Scientist: Which surface of the target does this minibinder cover?

Colleague: It lies across strand and helix residues, and the adjoining loop, of a DUF2188 domain-containing protein from Bhargavaea. The complexes are computed models, so every structure and binding outcome here is a prediction, not a measurement.

Scientist: The target sequence is: MGKNIHVIPVDDRWGVKAEGESEPSQVVDTQEEAFEIGRELAKQERSELLIHGEDGQIRERNTYGKDPFPPRG

The starting binder is: LTTIRFEIPVSFERLLEIAEQNGFSVNPLRPGKAVLAPKNPSYGNYVIVEKSPTTVEVSPRDEDFDTPERIEYIKRRLEEIIEIAKQ

The predicted pose of the binder on its target:
């Protein structure tokens, strides 16, 4: 199981950062661009993608890997 | 990408407030566009867009989560939220 991936605001742009790193590995113009990069990384890691709002709060989580739809319980 | 259309009885902003009070995290993207994120990430996240003062469109944010089960889930949840808004 790999590291979770975060999409974070960086000034007026958006960064893609692996959990545990101090700096984003990529900074792009829009949240949507960062989302696409982040989802591919999280899929490779079989981990979660955490998307932060402009206020820094985690607003979205995506889980990747095995069948992600919840079990009936 | 599946898109579901809803008639809404309140403003877009009020609908988002009600969704946030009823199990969603709301991530505003721009005026008239936001993401609704359930607490359990297995349900996926959904983009909601104001199309007119009385209509919104909802679709999965991630095409990998565009599955019949998740579409039925979000349809049911939005119908519930709209019903609450009518009260």
């Amino acid at each position: 199981m790999g590291k979770n991936i975060h999409v974070i605001p960086v000034d007026d742009r958006w960064g893609v950062k692996a959990e545990g790193e101090s700096e984003p590995s990529q900074v792009v113009d829009t949240q949507e661009e960062a989302f696409e990069i982040g989802r591919e990384l999280a899929k490779q890691e079989r981990s979660e993608l955490l998307i932060h709002g402009e206020d820094g709060q985690i607003r979205e989580r995506n889980t990747y890997g095995k069948d992600p739809f919840p079990p009936r319980g | 990408l599946t898109t579901i259309r809803f008639e809404i009885p309140v403003s877009f902003e009020r609908l988002l407030e009600i969704a946030e009070q009823n199990g969603f995290s709301v991530n505003p993207l721009r005026p008239g566009k936001a993401v609704l994120a359930p607490k359990n990430p297995s349900y996926g996240n959904y983009v909601i867009v104001e199309k007119s003062p009385t209509t919104v469109e909802v679709s999965p944010r991630d095409e990998d989560f565009d599955t019949p089960e998740r579409i039925e889930y979000i349809k049911r949840r939005l119908e519930e939220i709209i019903e609450i808004a009518k009260q």

How do they meet?

Colleague: The binder's second and third strands lie against target R59 and E60. From the binder's loops, N45 hydrogen-bonds to target N62 and the backbone of target R61, while the binder's own R61 reaches target Q31, F35 and E60. Binder D62 and D64 face target R39 and K43, and several binder residues gather around target F69.

Scientist: Take that as the reference, to be replaced whenever a candidate beats it. Does the binder variant Y43H+E69F show enhanced predicted affinity?

Colleague: No, it is comparable, so the reference stays. Binder Y43, in a loop, and E69, in the second helix, both rest against target F69. Neither replacement keeps a steady contact, which suggests that this packing contributes little.

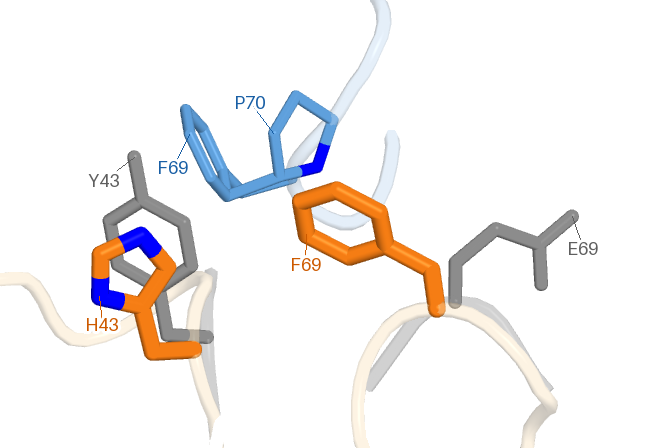
Binder Y43H+E69F near target F69 and P70, with old side chains gray, new ones orange and target residues blue. Throughout, dashed lines are the polar contacts of just the one model drawn; some don't hold up in repeat predictions, and the text doesn't count them.

Scientist: Does K33V+A37L+R70H leave predicted binding unchanged?

Colleague: No, it goes down. In the reference, third-strand K33 grazes target E32, nearby A37 sits against target E60, and helical R70 meets target F69. The candidate cannot be placed reliably on the target. The larger leucine may crowd E60, but no mutation is tested alone.

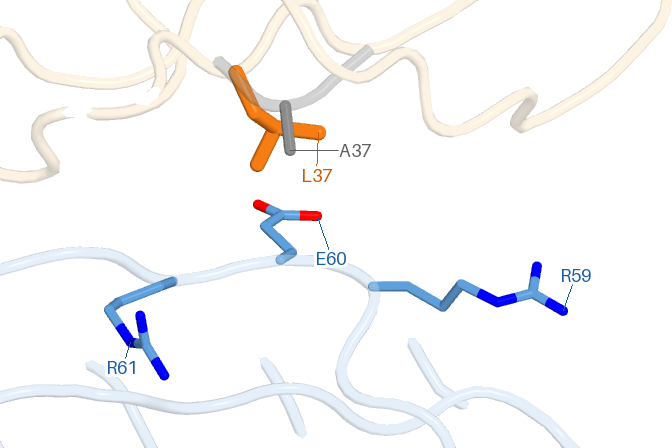
Binder A37L with target R59, E60 and R61.

Scientist: With R70A alone, is the binder expected to attach better?

Colleague: No, about as before, and the mutation is not kept. Alanine gives up arginine's contact with target F69. Some other packing also disappears, while binder L29 settles against target Q31 and E32. Again, an individual contact with F69 looks dispensable.

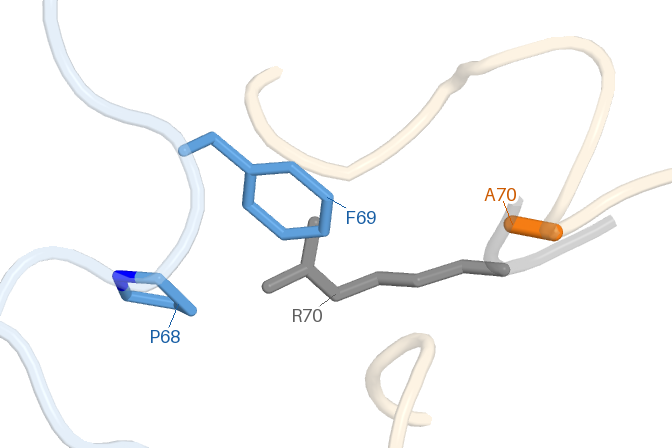
Binder R70A with target P68 and F69.

Scientist: Is the target predicted to be bound less tightly after T55V+D64Y?

Colleague: No, more tightly, and this becomes the reference. Binder loop residue D64 forms salt bridges with target R39 and K43. Tyrosine instead lies against target K43 and Y64 and hydrogen-bonds to the backbone of target G65. Binder K33 and E63 gain salt bridges to target E32 and K43 respectively, although some other contacts go. Binder position 55, in the fifth strand, has no steady contact either way, but valine suits strands and could help the fold, so the credit cannot be assigned.

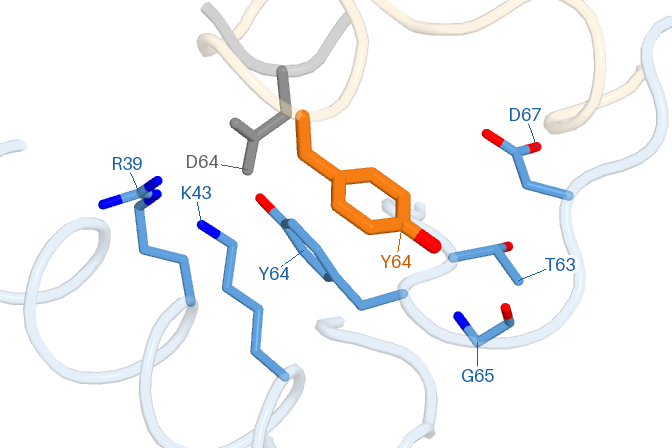
Binder D64Y with target R39, K43, Y64 and G65.

Scientist: Would the L29V variant lose grip in the model?

Colleague: No, its predicted grip tightens, and it becomes the reference. On the binder's second strand, leucine only brushes target Q31 and E32, whereas valine nestles against E32. The shorter, beta-branched side chain probably fits better against this target helix.

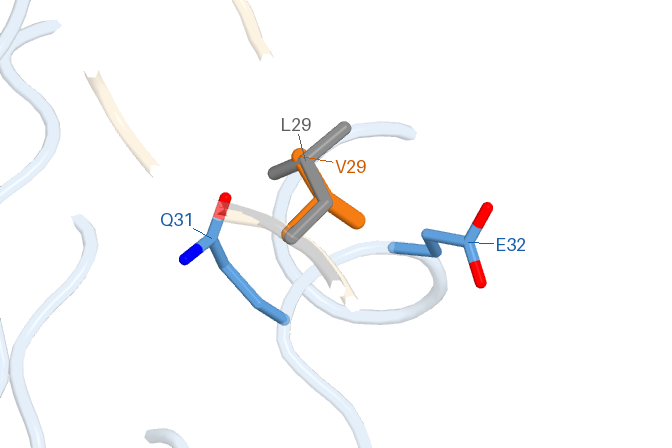
Binder L29V with target Q31 and E32.

Scientist: Does P41L+E69Q enhance computed affinity over the reference?

Colleague: No, it is comparable, and neither mutation is kept. Binder loop residue P41 only skims target R61, T63 and D67, and binder E69 leans on target F69. Neither replacement holds a contact, and binder S42 and Y43 also lose contacts along that end of the target, apparently at little cost.

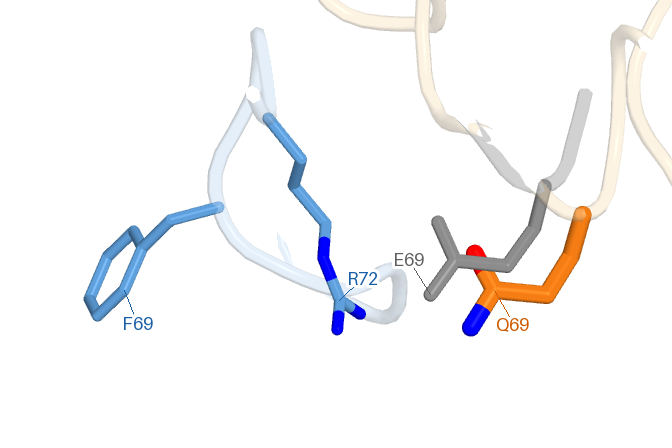
Binder E69Q with target F69 and R72.

Scientist: Is modelled binding unchanged by I74K?

Colleague: No, it falls sharply. Neither residue at this site in the binder's second helix steadily touches the target, so direct contacts do not explain it. A charge replacing a hydrophobic side chain may disturb the binder's own packing. Among the shifts elsewhere, binder N45 loses its hydrogen bond to the backbone of target R61.

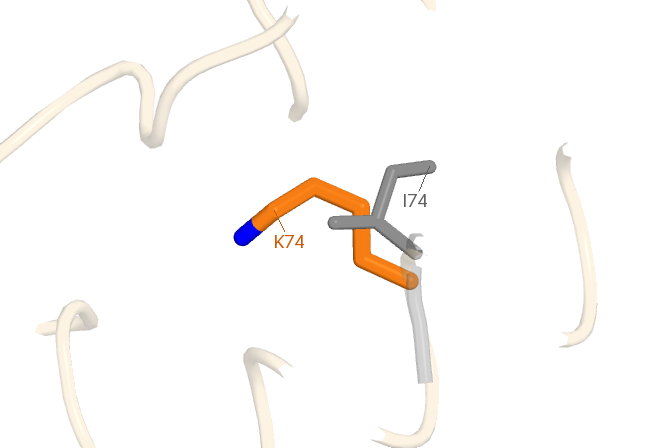
Binder I74K, with no target residue close enough to be drawn.

Scientist: After P28R, is the binder predicted to attach better?

Colleague: Yes, it attaches better in the model, and this is the new reference. The contacts offer no clear reason: second-strand P28 makes a backbone hydrogen bond to target Q31, while arginine hardly reaches that residue. Proline restricts the backbone and lacks an amide hydrogen, so removing it may relax the strand.

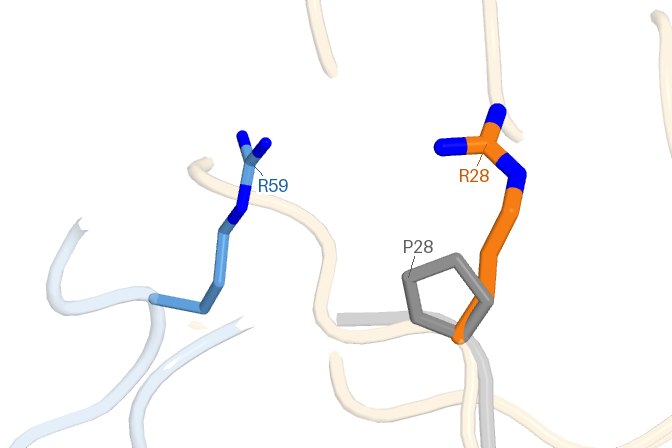
Binder P28R with target R59.

Scientist: Is the target expected to be held less tightly after N27H?

Colleague: Yes, far less tightly. Binder N27, on the second strand, hydrogen-bonds to target Q31 and E60 and lies against R59. Histidine keeps the E60 bond but loses Q31, and binder S25, V29 and A37 lose contacts too. The bulkier ring seems to unsettle a closely fitted polar site.

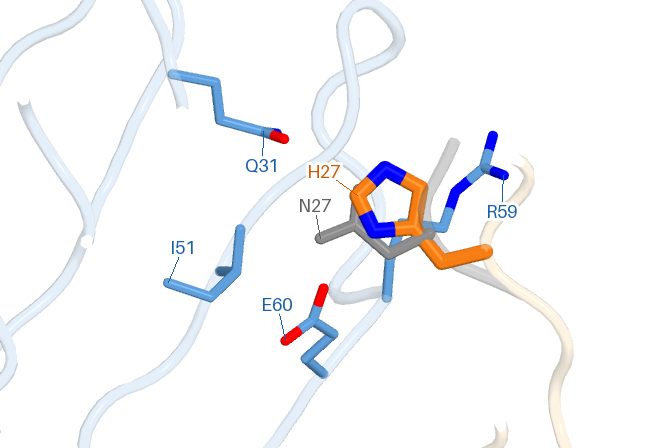
Binder N27H with target Q31, I51, R59 and E60.

Scientist: Would E63P+Y64D loosen the predicted grip?

Colleague: Yes, greatly. Binder E63 forms salt bridges with target R39 and K43, which proline cannot make. The new aspartate takes them over, but gives up tyrosine's packing against target Y64 and its hydrogen bonds to the backbone of target Y64 and G65. Proline may also distort the binder loop, and the two effects cannot be separated here.

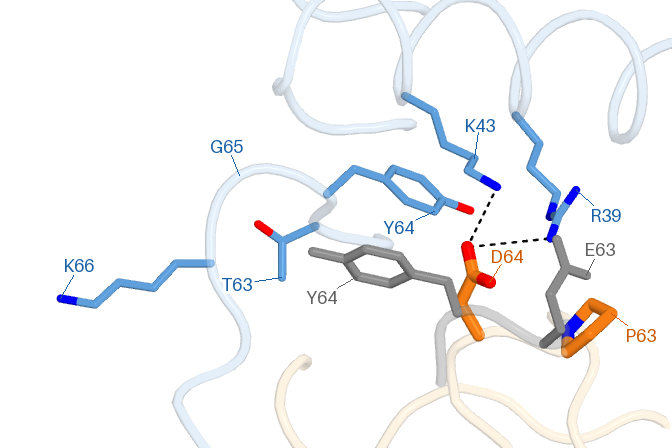
Binder E63P+Y64D with target R39, K43, Y64 and G65.

Scientist: Does S25N+V29L+V55T show enhanced affinity in the predictions?

Colleague: No, it is much diminished. Binder S25, on the second strand, hydrogen-bonds to the backbone of target R59, and asparagine loses that bond. Binder L29 still touches target E32, but neighboring R30 loses its salt bridge there, and binder position 55 stays out of contact. The serine may matter, though this candidate also undoes two earlier mutations.

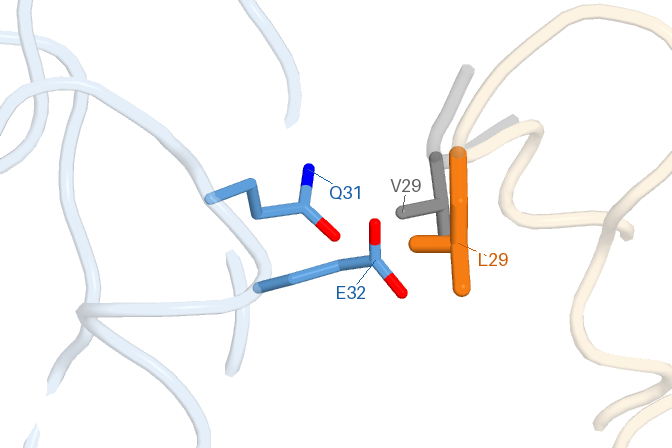
Binder V29L with target Q31 and E32.

Scientist: Does R61Q leave computed binding as it is?

Colleague: No, it drops steeply, and no dependable bound arrangement emerges. Binder R61 extends from a loop to lie against target F35 and form a salt bridge with target E60. Glutamine is shorter and neutral, so it cannot supply the charge and probably covers less of the aromatic ring.

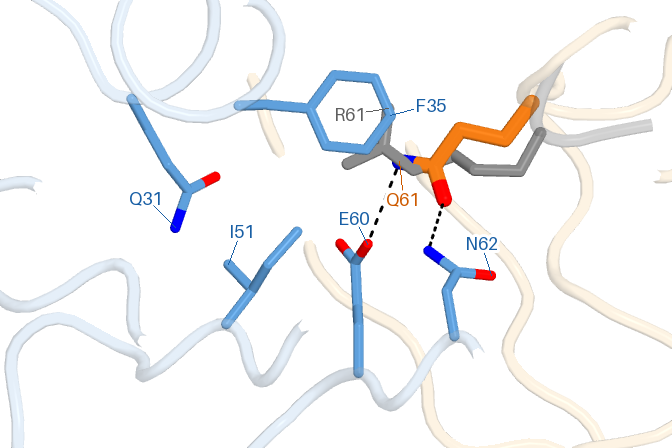
Binder R61Q with target Q31, F35, I51, E60 and N62.

Scientist: And with R61K, is the binder expected to attach better than the reference?

Colleague: No, far less well, and its placement is again uncertain. Lysine keeps the positive charge, so charge alone appears insufficient. Arginine's reach and flat guanidinium group probably let it engage target F35 and E60 together.

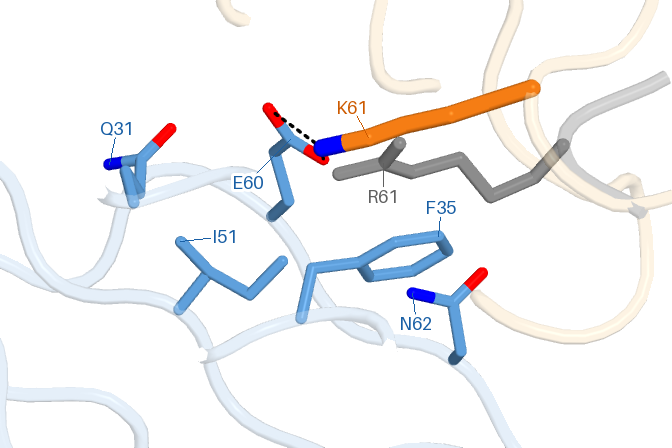
Binder R61K with target Q31, F35, I51, E60 and N62.

Scientist: In the model, is the target bound less tightly after Y64D+F65Y+R70E?

Colleague: No, tighter binding is predicted, and this becomes the reference. Binder position 64 lets go of target Y64 and G65. Binder F65 lies along target N62, T63 and Y64, whereas tyrosine merely grazes T63, and binder position 70 leaves target F69. The binder also shifts, and its D62 loses target R39 and Y64. These losses do not explain the gain, but they suggest that this loop's contacts are optional.

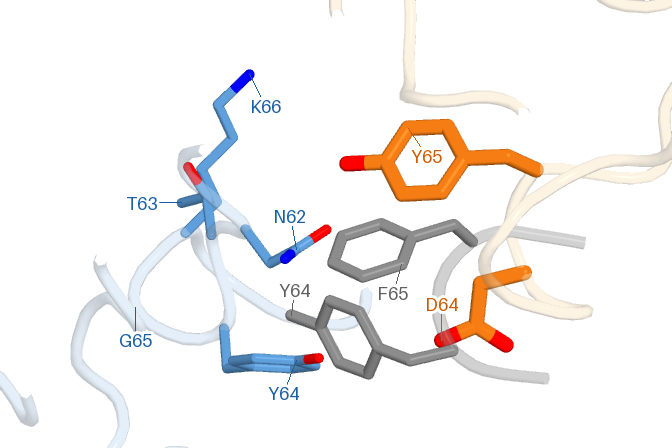
Binder Y64D+F65Y with target N62, T63, Y64, G65 and K66.

Scientist: Would the S25Y+V26Y+V35Y variant be expected to lose grip?

Colleague: Yes, badly, with no trustworthy position on the target. In the reference, binder S25 bonds to the backbone of target R59, V26 lightly touches that residue, and third-strand V35 rests on target E60. Three large rings probably do not fit where small side chains allow a close approach, though none can be blamed individually.

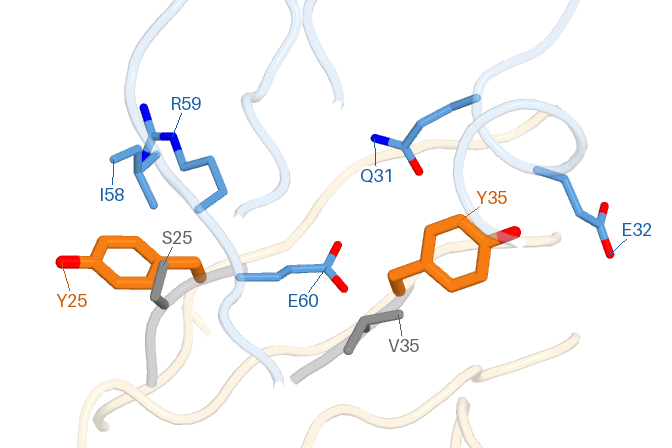
Binder S25Y+V35Y with target Q31, E32, I58, R59 and E60.

Scientist: Does K33Y enhance predicted affinity?

Colleague: No, it is greatly diminished. Binder K33 forms a salt bridge with target E32, while the uncharged tyrosine finds no steady partner. Binder D62 regains its salt bridge with target R39 without rescuing the candidate, which suggests that positive charge beside E32 is worth more.

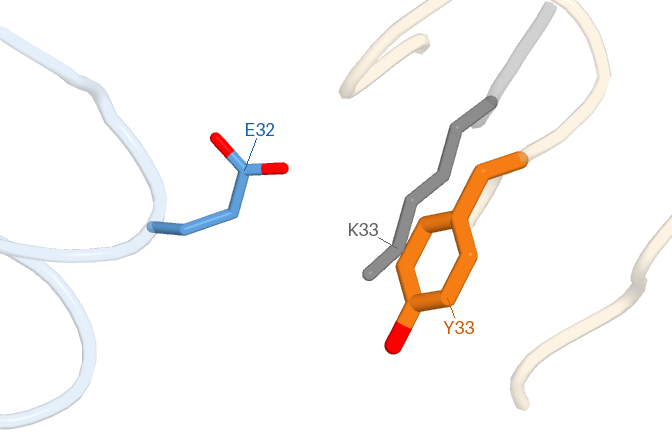
Binder K33Y with target E32.

Scientist: Does N27D leave modelled binding unchanged?

Colleague: No, it falls a long way, and the complex becomes uncertain. Aspartate is about the size of binder N27, but lacks the amide that donates hydrogen bonds and puts a negative charge beside target E60. Together with the histidine result, this suggests that bridging target Q31 and E60 takes both compact size and a neutral donor.

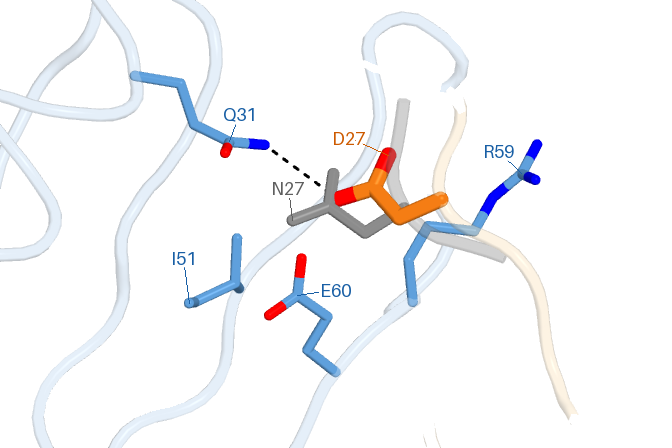
Binder N27D with target Q31, I51, R59 and E60.

Scientist: On the current reference, is R61Q predicted to make the binder attach better?

Colleague: No, much less well, again without a reliable placement. Binder R61 still meets target F35 and E60 in the shifted reference, and the dependence on arginine appears to survive the changes around it.

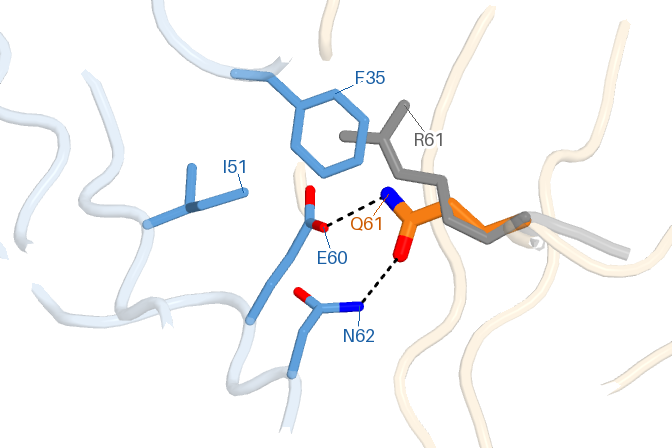
Binder R61Q with target F35, I51, E60 and N62.

Scientist: Which design comes out best overall?

Colleague: The one carrying P28R+L29V+T55V+F65Y+R70E, with position 64 back at its original aspartate. It is predicted to bind far better than the starting binder, and its interface is modelled with confidence.

Its sequence is: LTTIRFEIPVSFERLLEIAEQNGFSVNRVRPGKAVLAPKNPSYGNYVIVEKSPTVVEVSPRDEDYDTPEEIEYIKRRLEEIIEIAKQ

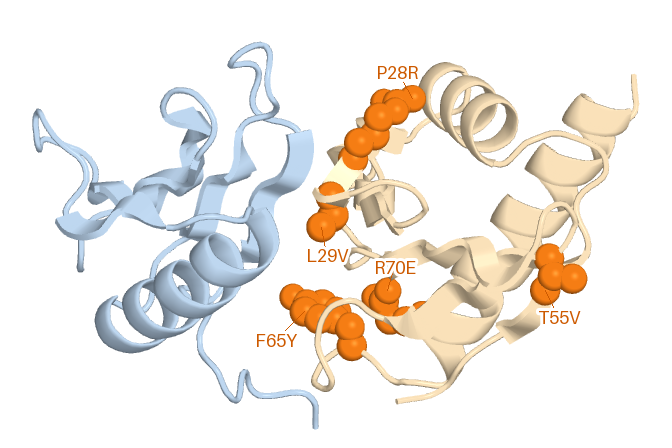
The whole final complex, with the target pale blue, the binder pale orange and side chains that differ from the start as orange spheres.

Scientist: So what does this target want from a binder?

Colleague: The predictions favor a close fit around target Q31, E32, F35 and the strand from R59 to N62. On the binder, that means arginine at 61 to meet target F35 and E60, asparagine at 27 to bridge target Q31 and E60, and lysine at 33 to pair with target E32, supported by R30 and a compact valine at 29. Binder S25 and N45 hydrogen-bond to the target strand's backbone and binder V35 rests on target E60, although their separate contributions are untested. Arginine is preferred to proline at binder position 28.

The predictions disfavor crowding the contacting strands with rings, placing an acid at binder 27, substituting lysine or glutamine at binder 61, and putting lysine in place of hydrophobic binder I74. Contacts with target R39, K43 and F69 appear much easier to give up.